The target is a tetratricopeptide repeat protein from Nocardiopsis.

Target sequence: MELDGKTERELRDHPEERGEILLDAAAVLQSDGELSRALAVFQYLIEEAVDREDAQYATVGKIDVLLEQGNEAAADAELQDLWSHGPMEGPAVLLGELLEGNGRLEEALTWFDFACRVHLHGSVKHLGDVDLAYVPELVGRARVRGALGRAADEFDVLVGTNRENGPSD

Starting minibinder: MELIEKLKELIDEAFDEEGLSEEELEKAYEILKEAFENPDRKVQIFASHGLYVVTKRLPGGDKIAKKAYRKYLRVFFR

Computed backbone of the complex, before any changes:
Amino acid sequence: MELDGKTERELRDHPEERGEILLDAAAVLQSDGELSRALAVFQYLIEEAVDREDAQYATVGKIDVLLEQGNEAAADAELQDLWSHGPMEGPAVLLGELLEGNGRLEEALTWFDFACRVHLHGSVKHLGDVDLAYVPELVGRARVRGALGRAADEFDVLVGTNRENGPSD
Amino acid sequence: MELIEKLKELIDEAFDEEGLSEEELEKAYEILKEAFENPDRKVQIFASHGLYVVTKRLPGGDKIAKKAYRKYLRVFFR
């Protein structure tokens, strides 16, 4: 794994933010077209991160790079592996959004439904006073269901399917 | 006035079609960055969402917006 001097200084100065620093460094490498180097950083996090959530965000990043490379078989294997080993809600939302952006709408819905199922337990009451327009798994679910031509259900109505204030807009 | 309501107003203004100028977006960014340091989980949720919205519209802000969104997700699902 090859890192620049700025990233190495950040890791020394902020060891408690190691996962975020490396995820960020990999994203910069990807943006610069250094796809093999981005993959190496994501793979390091998947294998070596202490924080399970960091490893799963790295898996999302790896899938993103693999899809950019046109390597759908490898991306699908990683998707299946994450699904089988218990995805966390945040990574699941990002995968839903990534799949949606790649036109894979039925799969995107599966990941958004998963995040809804594990976070909400069939009810929005657990959210307290949080505005439903800020609930990314519900907003993503409603958006993709709409794109698939599904009739609005109770949760879609509650969200309003209005995208003016949503993060995906 | 509650801090959360103020943050909601900043987010709404950032989405406005006539919106904030680049200078106003930079000021909003600094306000939201400072608000994210508040220990109140609800404040952090709105601050991180606001950071995402604002940084999407700043020059060179795409990387910062992705980082802000991930922080939002980490706080929201905790």

All structures here were modelled, and every statement about binding is a prediction drawn from scoring those models, not a measurement.

## Mutant 1: Y52E

Tyr52, in the binder's third helix, had no stable contact with the target. With Y52E, the design ranked far lower than the start and could not be placed reliably on the target. The contacts did not explain this, although an added negative charge may have suited such an acidic protein poorly.

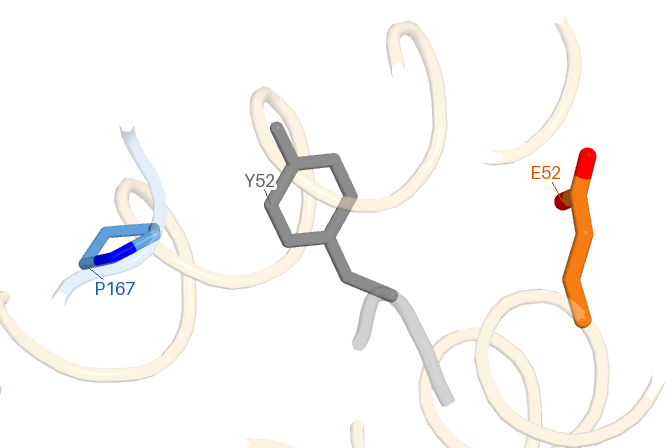
Y52E beside target Pro167, with the old side chain gray, the new one orange and target residues blue. Throughout, dashed lines are the polar contacts of just the one model drawn; some don't hold up in repeat predictions, and the text doesn't count them.

## Mutant 2: F15R

F15R replaced a first-helix phenylalanine that lay against target Asn165. Computed binding went up, and this became the best design so far. Arg15 only grazed target Tyr134, while binder Leu73 gained a contact with target Val93. With no new salt bridge to credit, the benefit may have come from overall charge complementarity or a small adjustment in fit.

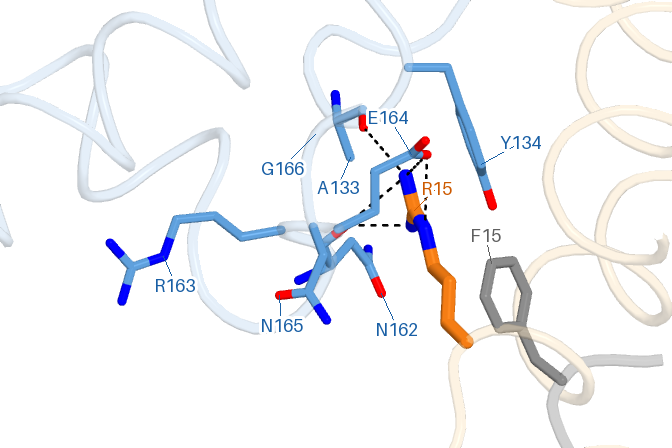
F15R with target Ala133, Tyr134 and Asn162 through Gly166.

## Mutant 3: V53I

V53I enlarged a third-helix valine that made no lasting target contact. The mutant was inferior by the score and was dropped. Ile53 did not engage the target either, but binder Tyr52 and Tyr69 lost contacts they had by now formed with target Pro167. Target Arg163 gained a salt bridge to binder Asp12 while coming close to the like-charged binder Arg15. The extra bulk probably acted indirectly, disturbing its neighbors.

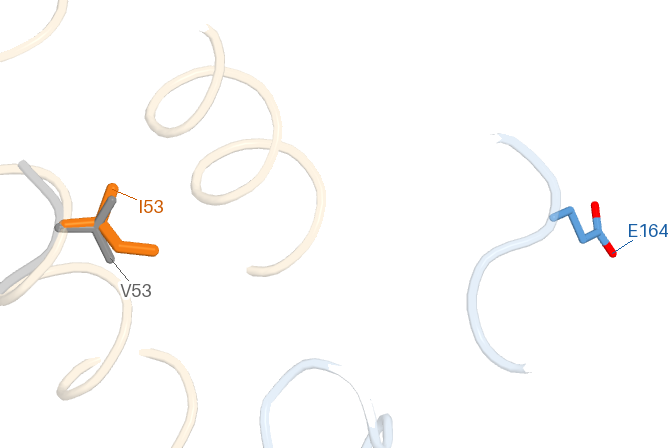
V53I with target Glu164.

## Mutant 4: K42Y, Y52G, K67Y, Y72W

In the binder's third helix, Lys42 hydrogen-bonded to the backbone of target Asp129, and Tyr52 to that of Gly166 while touching Pro167. In the fourth, Lys67 formed a salt bridge with target Asp24, and Tyr72 bonded to the Tyr134 backbone and rested on Pro136. Replacing all four sent computed binding sharply down, leaving no dependable pose. Lost positive charges, a helix-weakening glycine or a bulky tryptophan could each have contributed.

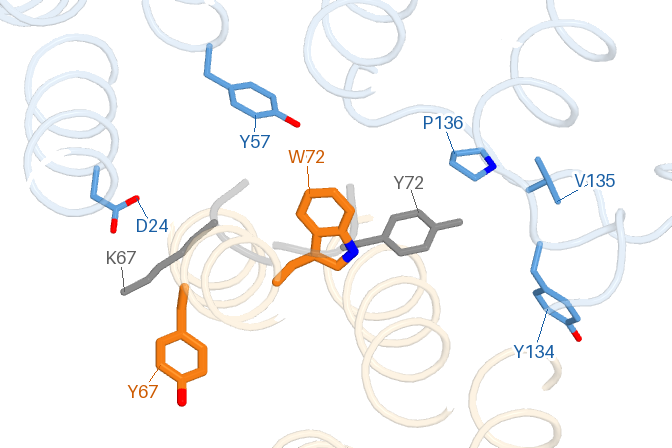
K67Y and Y72W with target Asp24, Tyr57 and Tyr134 through Pro136.

## Mutant 5: L73Q

Leu73, on the binder's fourth helix, sat against target Gly90, Val93 and Pro136. L73Q ranked lower than the best design so far. Gln73 kept only Gly90, and the binder shifted, gaining contacts around target Tyr134 and Val139 but losing those with Asp24 and Pro167 and a hydrogen bond to Glu97. A polar amide was probably a poor match for this nonpolar patch.

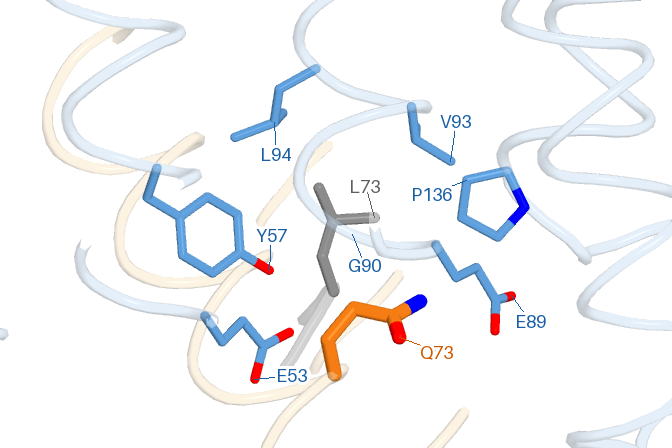
L73Q with target Gly90, Val93, Leu94 and Pro136.

## Mutant 6: R15L, R41S, F76R, F77L

Binder Arg15 and Arg41 only brushed target Tyr134 and His126, respectively. Near the end of the fourth helix, Phe76 lay on target His119, Val135 and Pro136, and Phe77 on Glu89, Gly90, Val93, His119, Pro136 and Glu137. The mutant was far inferior by the score, and its position on the target was uncertain. Losing two well-packed rings seemed the likeliest cause, though no replacement was isolated.

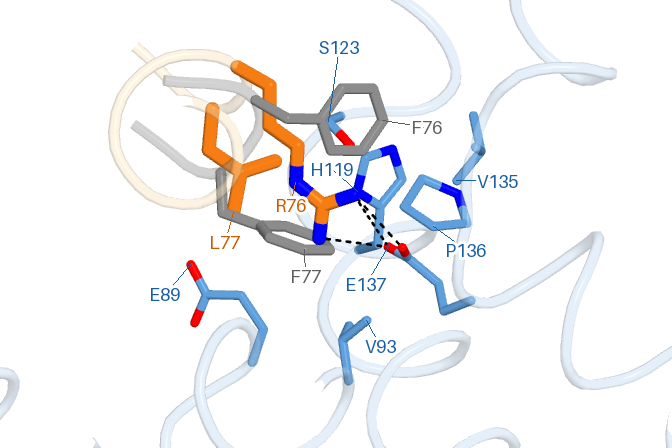
F76R and F77L with target Val93, His119 and Val135 through Glu137.

## Mutant 7: D12M, K56L, F76E, F77Y

Binder Asp12 lightly touched target Tyr134, and Lys56 skimmed Asn165 and Gly166. They were replaced along with the two phenylalanines that covered target His119 and Pro136. Computed binding fell steeply, and no credible pose emerged. Glu76 would have brought a negative charge near target Glu137, and the hydroxyl of Tyr77 may have lacked room, but these effects could not be separated.

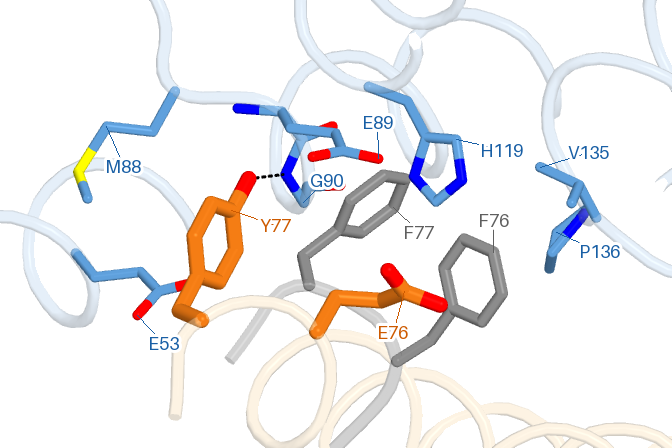
F77Y and F76E with target Glu89, Gly90, His119, Val135 and Pro136.

## Mutant 8: Y72N, R74E

Binder Tyr72 held the backbone of target Tyr134 and lay on Pro136. Binder Arg74 formed salt bridges with target Glu20, Glu53 and Asp54 and leaned on Tyr57. With both replaced, the design ranked much lower and had no trustworthy placement. A glutamate facing that acidic cluster would be expected to repel it, although losing the ring at position 72 may also have mattered.

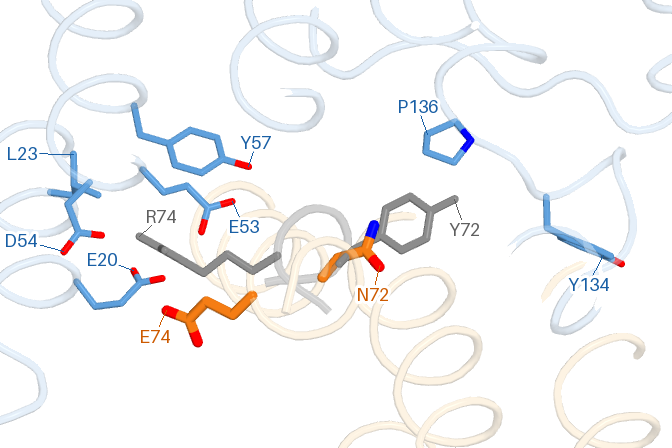
R74E and Y72N with target Glu20, Glu53, Asp54, Tyr57, Tyr134 and Pro136.

## Mutant 9: R15L, Y69F, R70K, F77L

Binder Tyr69 hydrogen-bonded to target Glu97 and touched Leu94 and Pro167, while Arg70 paired with target Glu20 and Asp24 and lay along Leu23 and Tyr57. Arg15, at the rim, and Phe77, in its site beside target Val93, were also replaced. The result was far inferior by the score, with no reliable binding geometry. Three replacements were conservative, yet a missing hydroxyl, a shorter cation and a smaller hydrophobe may have added up.

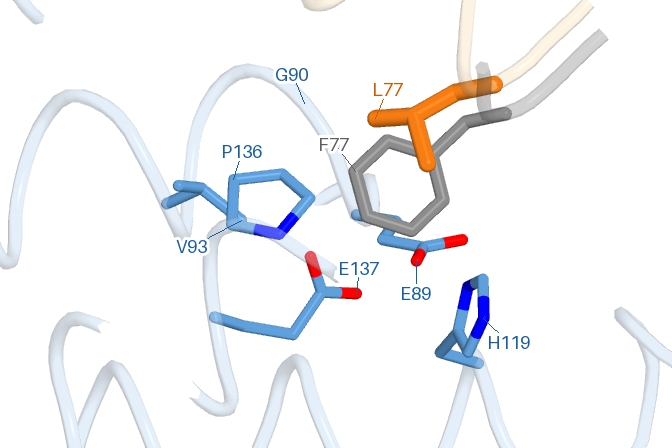
F77L with target Glu89, Gly90, Val93, His119, Pro136 and Glu137.

## Mutant 10: D12F, Y52D, F76Y, F77V

Binder Asp12 was in slight contact with target Tyr134, Tyr52 met Gly166 and Pro167, and Phe76 and Phe77 shared the surface around His119 and Pro136. The fourfold replacement lowered computed binding greatly and left the pose unresolved. Suspicion fell on the acid at position 52, echoing Y52E, and on a valine probably too small to fill the place of Phe77.

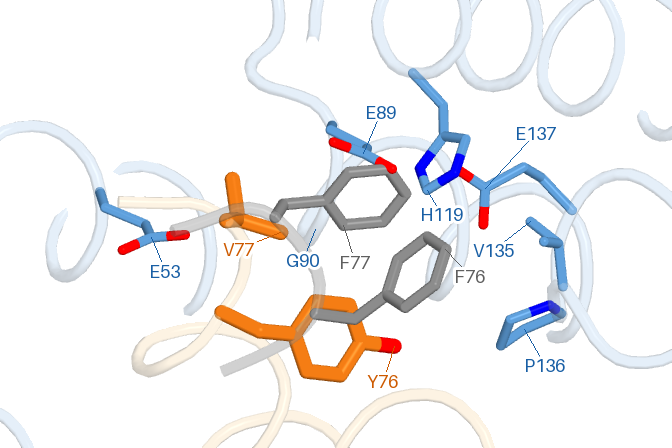
F77V and F76Y with target Glu89, Gly90, His119 and Val135 through Glu137.

## Mutant 11: R74K

R74K altered the binder arginine that faced target Glu20, Glu53, Asp54 and Tyr57. This mutant ranked higher and became the best design so far. Lys74 kept the salt bridges to Glu20 and Asp54, lost the one to Glu53, and nestled against Glu20, Glu53 and Tyr57. The site apparently wanted a positive charge, and the slimmer lysine may have fitted more easily.

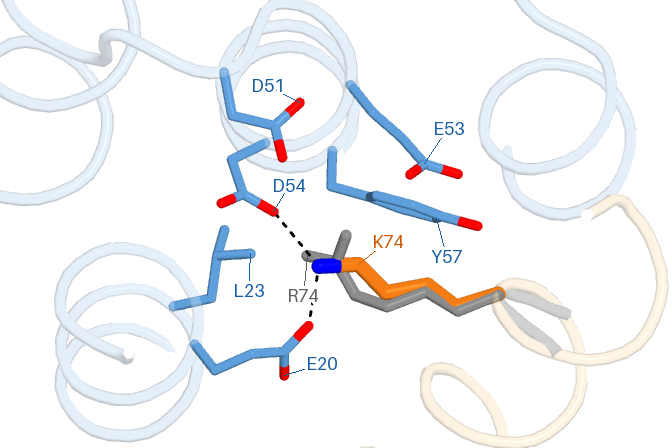
R74K with target Glu20, Glu53, Asp54 and Tyr57.

## Mutant 12: T55S, F76Y

Thr55, in the binder's third helix, had no steady partner on the target, whereas Phe76 covered target His119, Val135 and Pro136. The double mutant was superior by the score, and both replacements were kept. Tyr76 preserved the ring's contacts, reached target Leu127 and Glu137, and hydrogen-bonded to the latter. Ser55 made no lasting contact, so the hydroxyl of Tyr76 was the more plausible, though unproven, cause. F76Y had also been in mutant 10, suggesting that its companions did the damage there.

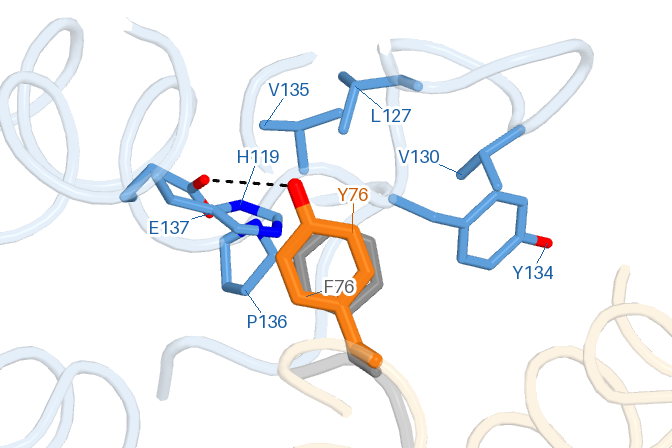
F76Y with target His119, Leu127 and Val135 through Glu137.

## Mutant 13: R70Q

Binder Arg70 bridged target Glu20 and Asp24 and rested on Leu23 and Tyr57. Computed binding went down with R70Q, which was not retained. Gln70 touched only target Tyr57 and Leu94. A neutral amide could not supply the two salt bridges, which probably explained the decline.

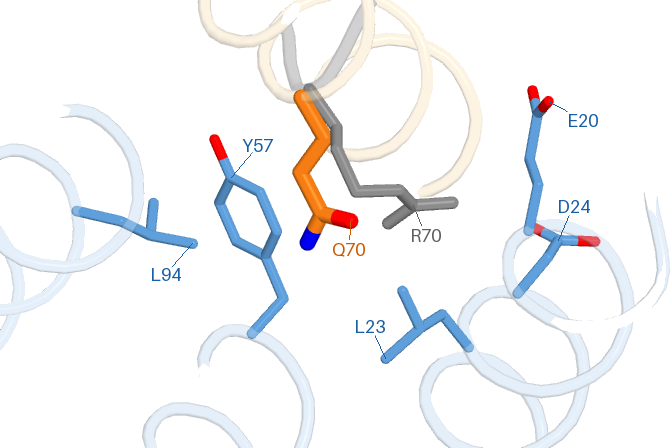
R70Q with target Glu20, Leu23, Asp24, Tyr57 and Leu94.

## Mutant 14: I45A

I45A trimmed a third-helix isoleucine that only grazed target Val130. The mutant ranked far below the best design so far. Ala45 had no stable target contact. Binder Arg70 lost its packing against target Glu20, and Tyr76 against Leu127, while new contacts formed with target Tyr134, Ser31 and Val93. These changes hardly explained so large a drop; Ile45 may have supported the binder's own fold.

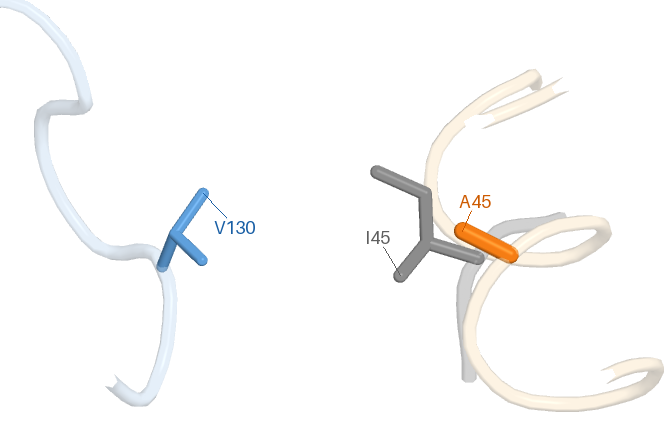
I45A with target Val130.

## Mutant 15: H49L, K63R, Y69K, Y72F

Binder His49 touched target Tyr134, and Lys63 touched Val28 and paired with Asp32. Tyr69 lay on target Leu94 and hydrogen-bonded to Glu97, while Tyr72 bonded to the Tyr134 backbone and met Pro136. Computed binding was essentially unchanged, so none of the four replacements was adopted. Leu49 still touched Tyr134, Arg63 rested on Ala27 and Val28 without the salt bridge, Lys69 paired with Glu97, and Phe72 kept only Pro136. Gains and losses may have cancelled.

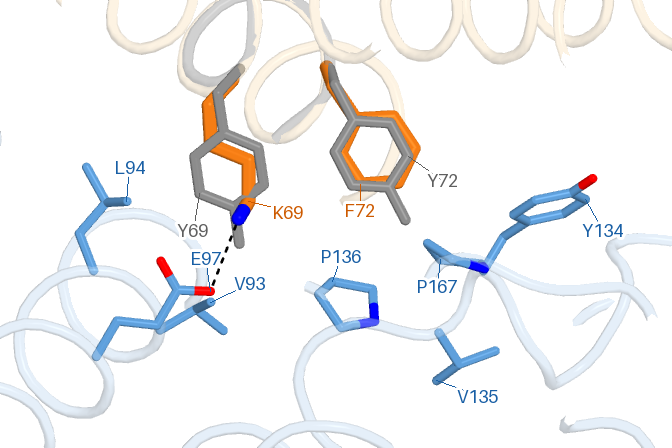
Y69K and Y72F with target Leu94, Glu97, Tyr134 and Pro136.

## Mutant 16: M1S, L20M, K42D, Y69R

The binder's loop residues Met1 and Leu20 had no steady target contacts. Lys42 formed a salt bridge with target Asp129, and Tyr69 engaged Leu94 and Glu97. The mutant ranked higher, and all four replacements were carried forward. Arg69 formed a salt bridge with Glu97, Asp42 moved onto target Val130, and binder Lys66 gained bonds to target Gln30 and Asp64. The new ion pairs may have outweighed the lost one and some lost packing by binder Tyr76 and Phe77. Still, Lys69 had also paired with Glu97 in a mutant that showed no net gain.

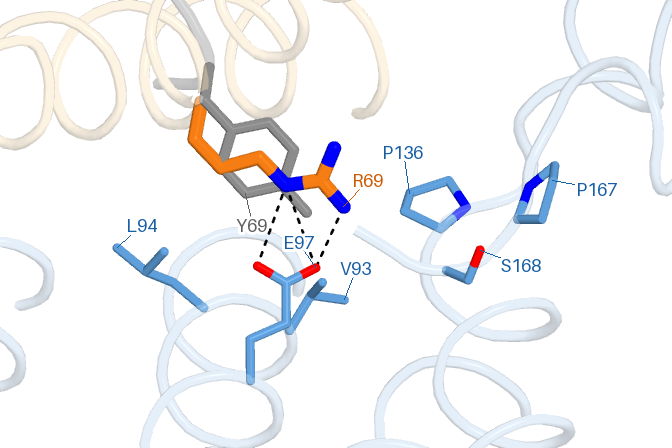
Y69R with target Val93, Leu94 and Glu97.

## Mutant 17: E17P, V43T, I64E, Y72H

Binder Glu17, in a loop, and the helical Val43 and Ile64 made no lasting target contacts. Tyr72 lay on target Tyr134 and Pro136 and hydrogen-bonded to the Tyr134 backbone. Computed binding went up, and all four replacements were kept. His72 retained only Pro136, but the binder's first helix drew in: Lys8 met target Tyr134, Asp12 hydrogen-bonded to it, and Arg15 bonded to the Ala133 backbone. The smaller ring may have allowed this, or the other replacements may have adjusted the fold.

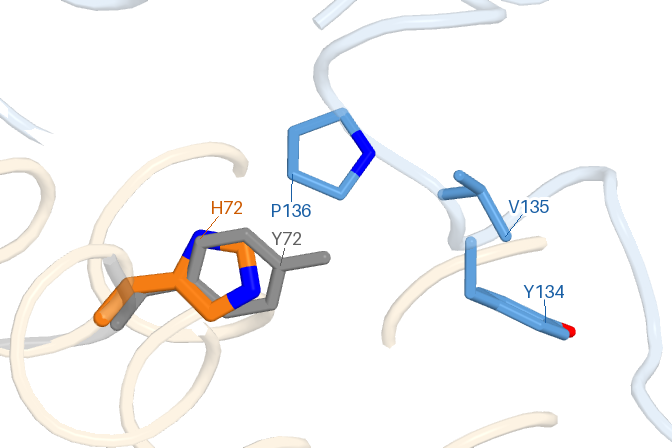
Y72H with target Tyr134, Val135 and Pro136.

## What the predictions favored

Mutant 17 was the best design overall, ranking far above the start with a confidently predicted interface.

Final sequence: SELIEKLKELIDEARDPEGMSEEELEKAYEILKEAFENPDRDTQIFASHGLYVVSKRLPGGDKEAKKARRKHLKVYFR

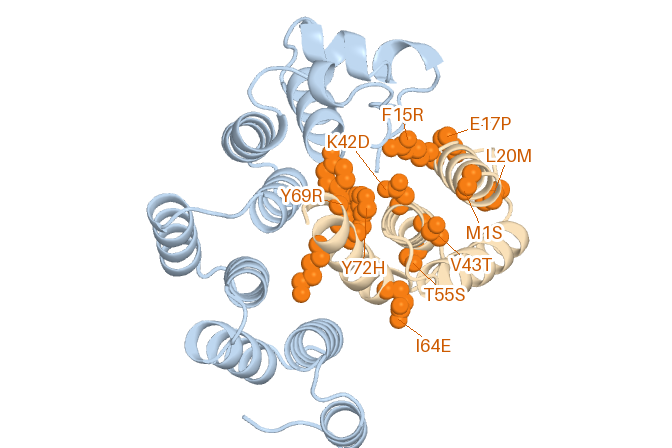
The final complex, with the target pale blue, the binder pale orange and side chains that differ from the start as orange spheres.

The binder's fourth helix carried most of the interface. Toward the target's acidic residues, the predictions favored positive side chains: arginine at 70 for Glu20 and Asp24, and lysine over arginine at 74 for Glu20 and Asp54. Binder Lys66, Lys67 and Arg69 added salt bridges to target Asp64, Asp24 and Glu97, though their separate value was untested.

Around target Gly90, Val93, His119 and Pro136, the predictions favored nonpolar and aromatic packing: leucine at 73, phenylalanine at 77, and at 76 a ring, apparently best as a tyrosine able to bond to target Glu137. Position 72 accepted a smaller ring. In a second patch, binder Lys8, Ile11, Asp12, Phe46 and His49 surrounded target Tyr134, while Arg15, preferred over phenylalanine, joined His49, Tyr52 and Lys56 at target Asp169.

The predictions argued against glutamine at 70 or 73, an acid at 52, shrinking Ile45 and enlarging Val53, the last two despite little or no target contact. Every mutant that replaced Phe77, made position 76 charged or reversed the charge at 74 ranked far lower, though each carried other replacements too.